Reading the interface between a minibinder and a BrnT family toxin

The starting design was an 85-residue minibinder that lay strand to strand against its target, a BrnT family toxin from a Vulcanimicrobiota bacterium. All structures and outcomes here were computed, and no affinity was measured.

Target sequence: MDEDDYRDDGYEWSEAKSADRMARSGFDFHAARRVLESDRYVERWDERHSGLDEERVVATGMLGPAYISVVYTPRGSRKRIISAFEADDDDIADFMVTYALE

Starting binder sequence: DNTEREVYDLEDATAVVEYDKDTRELIITVTEKETGRKQRYRFKKIEPNFTVDVIENKDGDVEIIIELPGGTVDLTIPKEALKNQ

In silico complex, binder last:
Amino acid sequence: MDEDDYRDDGYEWSEAKSADRMARSGFDFHAARRVLESDRYVERWDERHSGLDEERVVATGMLGPAYISVVYTPRGSRKRIISAFEADDDDIADFMVTYALE
Amino acid sequence: DNTEREVYDLEDATAVVEYDKDTRELIITVTEKETGRKQRYRFKKIEPNFTVDVIENKDGDVEIIIELPGGTVDLTIPKEALKNQ
């Protein structure tokens, strides 16, 4: 049921999906949004011109000692978090080089 | 005006590299000439000591090479991603 959606001034997401991520990976979307609130992440996205598809942005950054990717779509003044998961090696490498980490 | 901007006019695409000295944000936008489709990358809080080069290889892929103090970021946009996305 979508009535369990989280929503505030800047973010929204399915609480069911957030809880599922916590059970599978040990972080929820409250934690994942920290990447989007940080000043250190790398984004990539494909802008569509026809307006047929929603934009999906993949932001990669650190959550504590872990590297995660957060997928979101713009929803007016909010970002809807669609998914969050452990980042792949290429995104991690790009992040580490960008910010001179080892 | 604190935004530095460089344009790369490639065979099948135009790449625009923008760096805002105030926000220290680097944005690279690649636009395919035939379709107008865009691919975009954003890097936050980048110190100004970087270089960017953009090339189009023989396969029609666009390669973005960013030299940073931490090393080199090499981004490849496949030709099919430019034309079909």

The binder's fourth strand ran antiparallel to the target, with backbone hydrogen bonds from binder Lys38, Arg40 and Arg42 to target Glu47, Trp45 and Glu43, respectively. The two arginines also formed salt bridges, Arg40 with Glu47 and Arg42 with Glu43. Binder Phe43 rested against target Val42 and Thr98, while binder Leu68 and Val73 met Val97 on a target helix. Each variant was made from, and compared with, the best design so far, called the baseline.

Introduced together into this binder, K38I, G71P and T72A were a predicted setback for binding. Binder Lys38 had lain against target Glu47 and His49, and binder Gly71 and Thr72, in the seventh strand, had grazed target Val97. The variant could not be placed reliably on the target. Isoleucine removed a positive charge near a glutamate, and proline fits poorly in most strands, but the effects could not be separated.

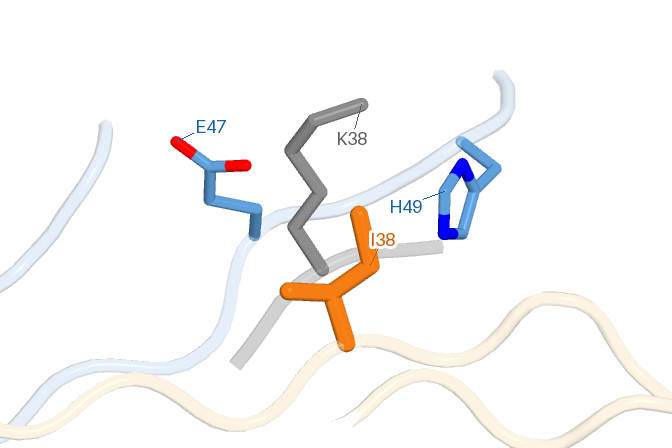
K38I beside target Glu47 and His49, with the old side chain in gray, the new one in orange and target residues in blue. In every panel, a dashed line is a polar contact in that particular model; a bond that most other predictions lack is treated as absent in the text.

Binding to the target under Y41R, K45Y and L68Q was predicted to be impaired. Binder Tyr41, Lys45 and Leu68 had rested on target Arg44, Asp39 and Val97, respectively, and the new arrangement was uncertain. Each change could have spoiled a match, by setting arginine against arginine, withdrawing a positive charge from an aspartate, or offering a polar group to a valine.

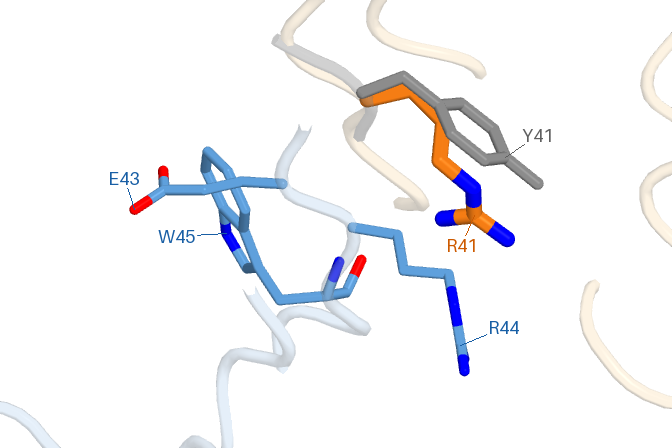
Y41R near target Glu43, Arg44 and Trp45, with the variant laid onto the earlier design's pose.

The computed consequence of D1S, I27T and I55F was strengthened binding. These binder positions, at the N terminus and in the third and fifth strands, had no lasting contact with the target before or after. Elsewhere, binder Lys45 gained a salt bridge to target Asp39, and binder Arg37 no longer sat near the like charge of target Arg48. The effect was presumably indirect and could not be credited to any one change. All three were carried into the new baseline.

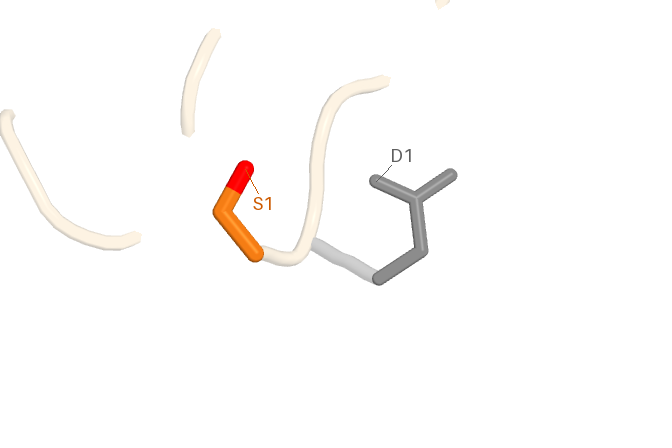
D1S, with the old binder laid onto the new pose and no target residue close enough to draw.

The T72I variant showed essentially unchanged binding to the target in the prediction. Threonine and isoleucine at this binder position both merely brushed target Val97. Both are beta-branched and suit a strand, and the added hydrophobic surface apparently found little to cover. Thr72 was retained.

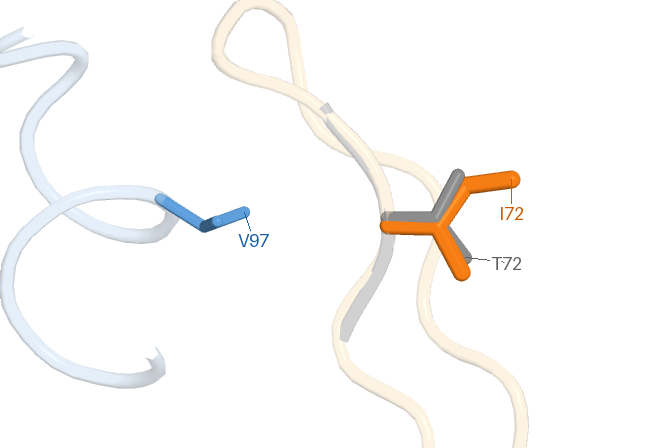
T72I beside target Val97.

Introduced as a set, R42Y, L68F and G71R were a large setback for predicted binding. Binder Arg42 had held target Glu43 through both its backbone and its charge, while binder Leu68 and Gly71 had lightly touched the helix around target Val97. No dependable binding mode emerged. Tyrosine could not replace the salt bridge, and the two larger side chains may have crowded the helix, though neither explanation was isolated here.

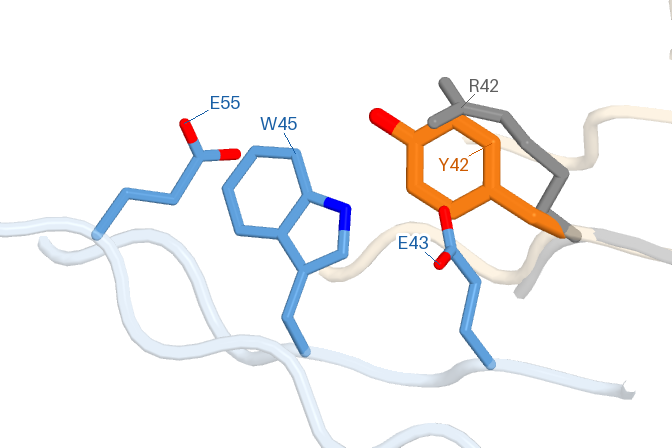
R42Y near target Glu43, Trp45 and Glu55, with the variant laid onto the earlier design's pose.

Under I46F, modelled binding to the target was impaired. Binder Ile46, in the loop after the fourth strand, had made only glancing contact with target Thr98 and Tyr99. With phenylalanine, the binder's placement became uncertain. The rigid ring may have been too bulky there, so a light contact did not necessarily mean spare room.

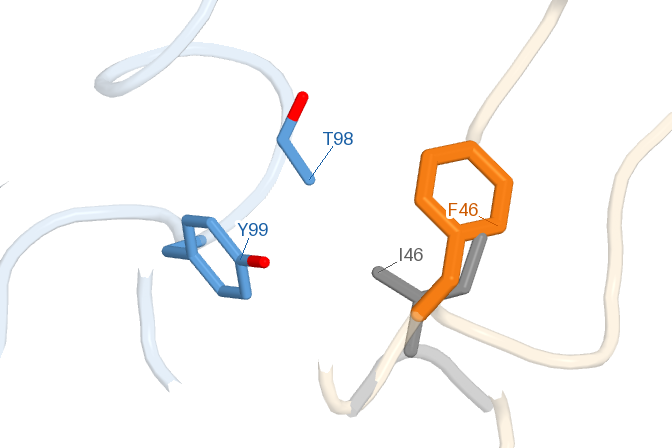
I46F beside target Thr98 and Tyr99.

The predicted consequence of R37M, K38M and V73Y was greatly weakened binding. In the baseline, binder Arg37 formed a salt bridge with target Asp46, binder Lys38 lay along target Glu47, and binder Val73 sat against target Asp94 and Val97. The variant had no well-defined position on the target. It had lost two positive charges facing an acidic stretch and gained a large ring beside the helix, and either could have contributed.

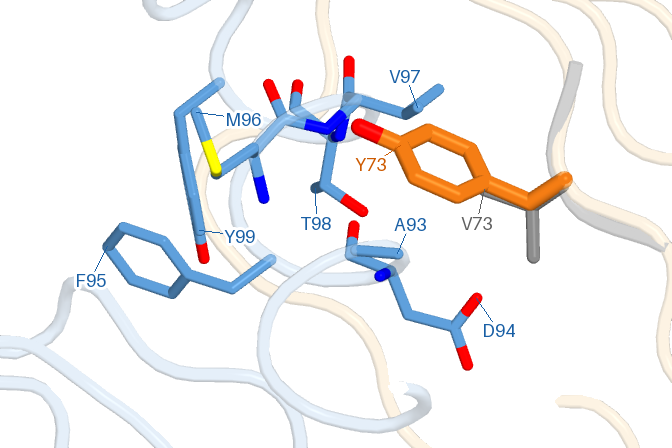
V73Y beside the target segment from Ala93 to Tyr99, with the variant laid onto the earlier design's pose.

The R37A variant showed sharply reduced binding to the target in the model, and no reliable complex was found. This change isolated binder Arg37, whose long, charged side chain had reached target Asp46. Alanine cannot form that salt bridge, and neither could the methionine tried before, which suggested that this baseline relied on the charge.

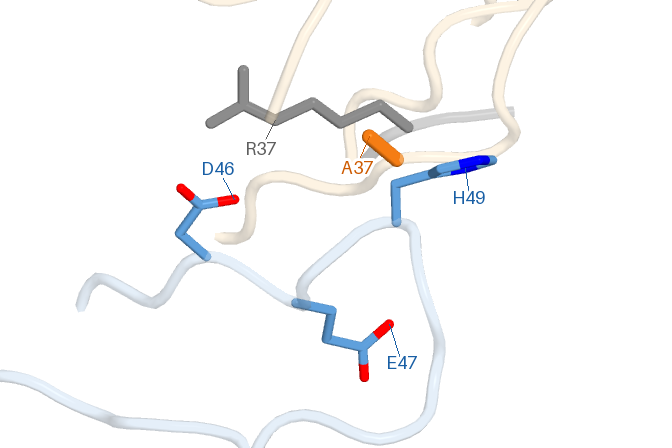
R37A near target Asp46, Glu47 and His49.

Introduced into the binder's fourth strand, Q39R, R40Y and Y41R were a major predicted setback for binding. The original residues had lain against target Asp46, Trp45 and Arg44, respectively, with Arg40 also pairing to the Trp45 backbone. The variant's contacts could not be established. As in the earlier Y41R variant, an arginine beside target Arg44 may have been repelled, but both times other changes came with it.

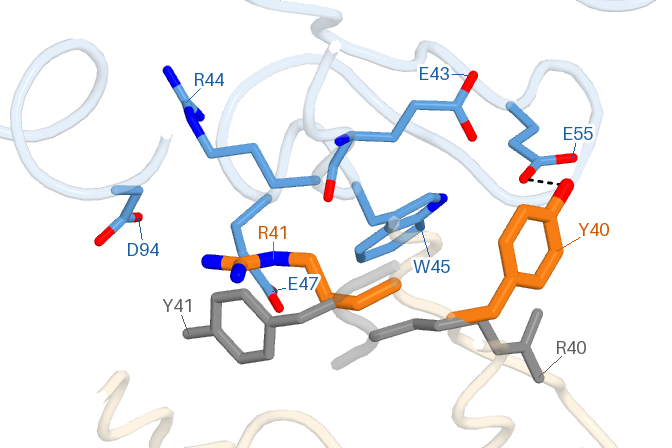
R40Y and Y41R near target Glu43, Arg44, Trp45, Glu47, Glu55 and Asp94.

Binding to the target under V73A was computed to be impaired. Binder Val73 had nestled against target Asp94 and Val97, and with alanine the docking became doubtful. The smaller side chain probably left the helix less well covered. The variant containing tyrosine here had also fared poorly, which was consistent with a preference for medium size, although only alanine was tried alone.

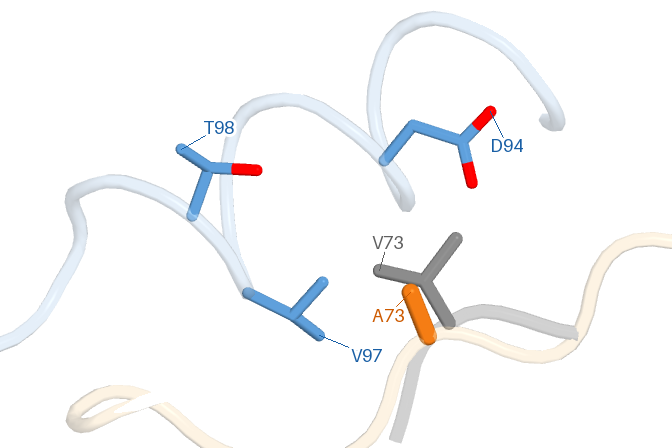
V73A beside target Asp94, Val97 and Thr98.

The expected consequence of D53N was strengthened binding. Neither aspartate nor asparagine at this site in the binder's fifth strand kept contact with the target, but binder Arg40 gained a salt bridge to target Glu55. Removing a negative charge may have suited the acidic target, or slightly altered how the binder sat. D53N joined the baseline.

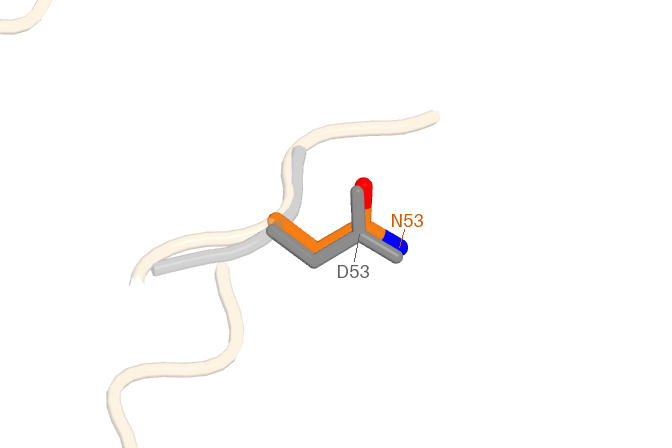
D53N, with no target residue close enough to draw.

The K38R variant showed reduced predicted binding to the target. In this baseline, binder Lys38 had no persistent target contact, and the arginine just grazed target Trp45. The positive charge was preserved, so the difference presumably lay in the size or shape of the side chain. The contacts themselves did not explain the loss.

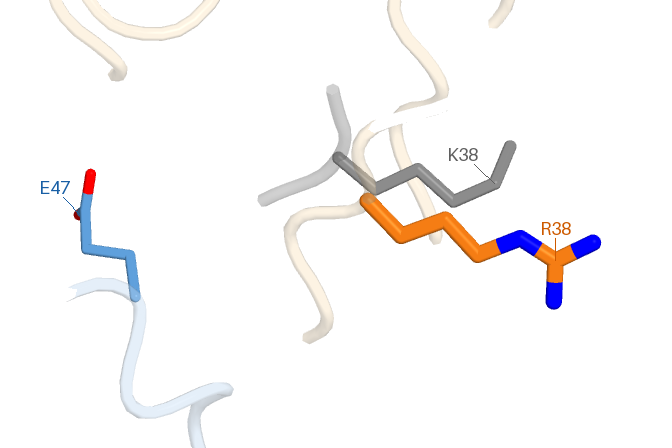
K38R near target Glu47.

Introduced alone, G71L was a severe setback for modelled binding. Binder Gly71 had skimmed target Val97, and the leucine variant could not be positioned with any certainty. Glycine allows both a close approach and backbone angles that other residues resist. Either property could explain this result, and would also fit the earlier variants with proline or arginine here.

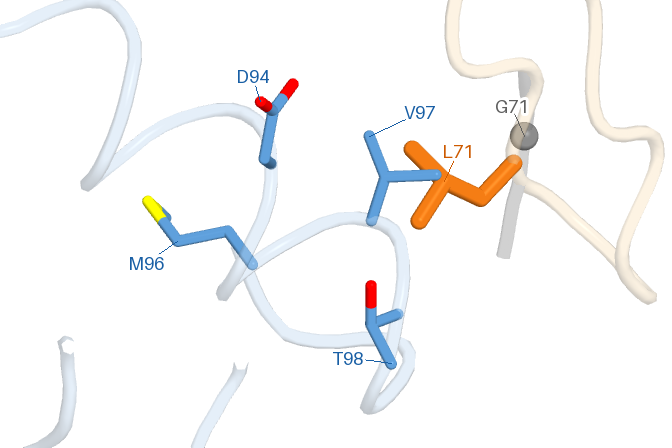
G71L near target Asp94, Met96, Val97 and Thr98, with the variant laid onto the earlier design's pose.

Under R42Q, binding to the target was predicted to be greatly impaired, leaving no trustworthy arrangement of the two chains. Binder Arg42 had joined target Glu43 by backbone pairing, side-chain packing and a salt bridge. Glutamine could in principle keep the backbone pairing, but it is shorter and uncharged. Taken with the earlier tyrosine variant, this pointed to the charge pair as an important support.

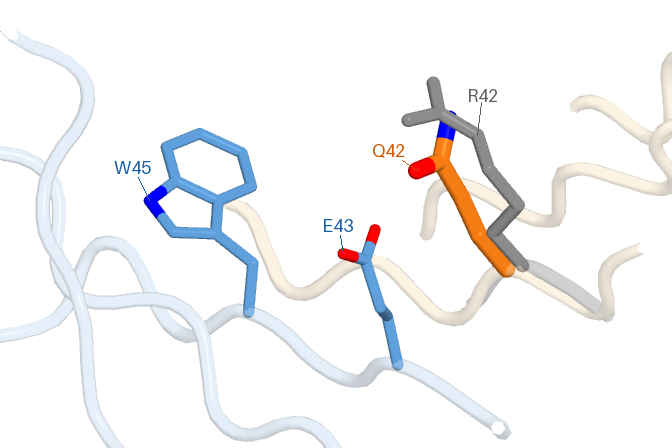
R42Q beside target Glu43 and Trp45.

The computed consequence of F43M, K45G and L68E was much weaker binding. Binder Phe43 had covered target Val42 and Thr98, binder Lys45 had formed a salt bridge with target Asp39, and binder Leu68 had lightly met target Val97 and Thr98. Where the variant would sit was unclear. It lost a ring and a charge pair while gaining an acid beside a largely nonpolar patch, and the share of each was unknown.

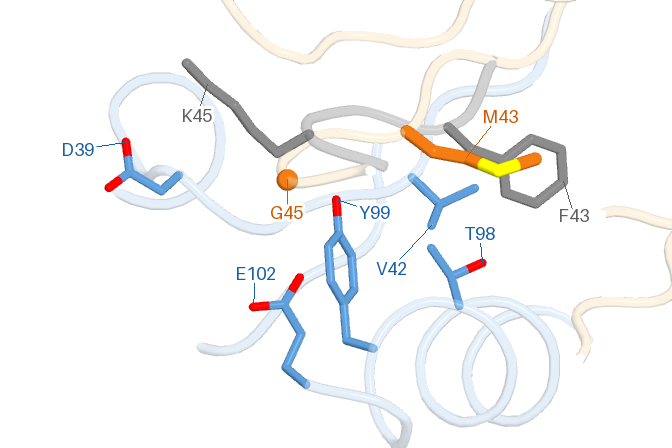
F43M and K45G near target Asp39, Val42, Thr98, Tyr99 and Glu102.

The E25D variant showed greatly improved binding to the target in the prediction. This shortened an acidic side chain in the binder's third strand, which stayed clear of the target in both forms. Elsewhere, binder Lys38 came to rest on target Trp45 and regained its backbone bond to Glu47, while binder Gln39 lost contact with that glutamate. Binder Arg37 also returned to the vicinity of target Arg48, despite their like charges. Better strand pairing may have outweighed that repulsion, though the contacts did not reveal how E25D caused it. The change was carried forward.

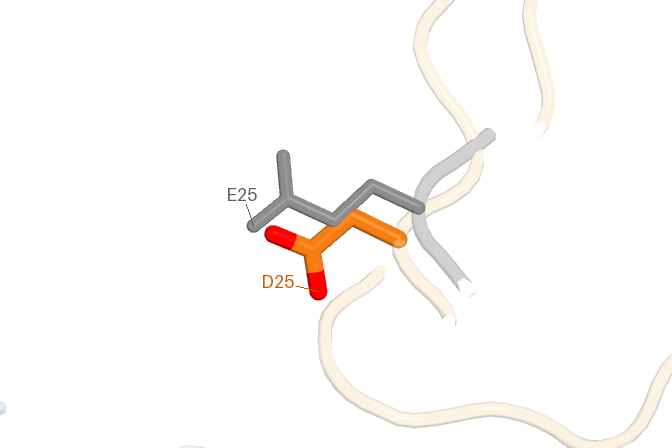
E25D, with no target residue close enough to draw.

Introduced into this binder, E32Q, F43H and K83R were an expected setback for binding. Binder Glu32, in the third strand, had formed a salt bridge with target Arg48, which glutamine lost. Binder His43 kept the phenylalanine's contacts with target Val42 and Thr98 and added a hydrogen bond to Thr98, while binder position 83 stayed off the interface. The lost charge pair or the more polar ring may have cost more than the new bond supplied.

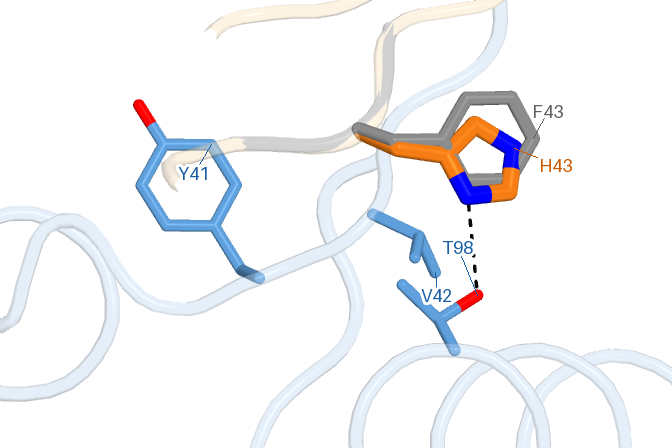
F43H beside target Tyr41, Val42 and Thr98.

The best design overall was therefore the E25D variant, which also carried D1S, I27T, D53N and I55F. Its interface was modelled with confidence, and its predicted binding was far better than that of the starting design.

Final binder sequence: SNTEREVYDLEDATAVVEYDKDTRDLTITVTEKETGRKQRYRFKKIEPNFTVNVFENKDGDVEIIIELPGGTVDLTIPKEALKNQ

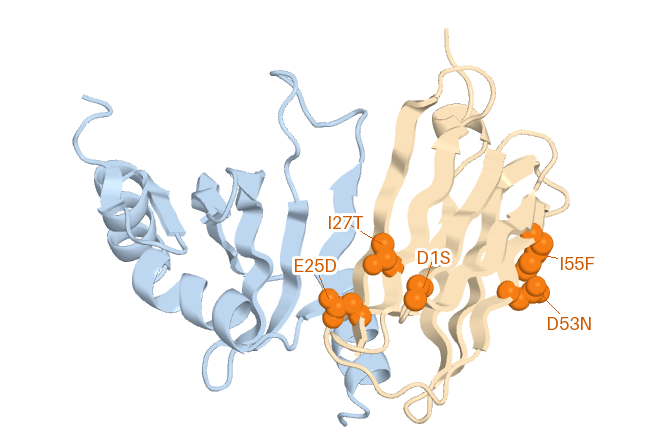
The whole final complex, with the target in pale blue, the binder in pale orange and side chains that differ from the start as orange spheres.

The predictions favored a binder strand, residues 37 to 44, paired with the backbone of target Tyr41 to Glu47 and presenting long, positive side chains to the nearby acids. Single changes supported arginine at binder positions 37 and 42 and lysine at 38. Arg42 kept its salt bridge to target Glu43, whereas Arg37 ended up against target Glu47 and Arg48, so its role seemed to vary. The final model also paired binder Arg40 with target Glu55, binder Lys44 with target Asp39, and binder Glu32 with target Arg48. Binder Tyr41 lay on target Arg44 and binder Phe43 on target Val42 and Thr98, although neither ring was tested alone.

Beside the target helix, the predictions favored valine at binder position 73 and glycine at 71, and tolerated threonine or isoleucine at 72. They disfavored removing the strand's positive charges, adding bulk at binder positions 46 or 71, and trimming Val73. Every retained change lay away from direct contact, which suggested keeping the contacting side chains and adjusting the scaffold that held them.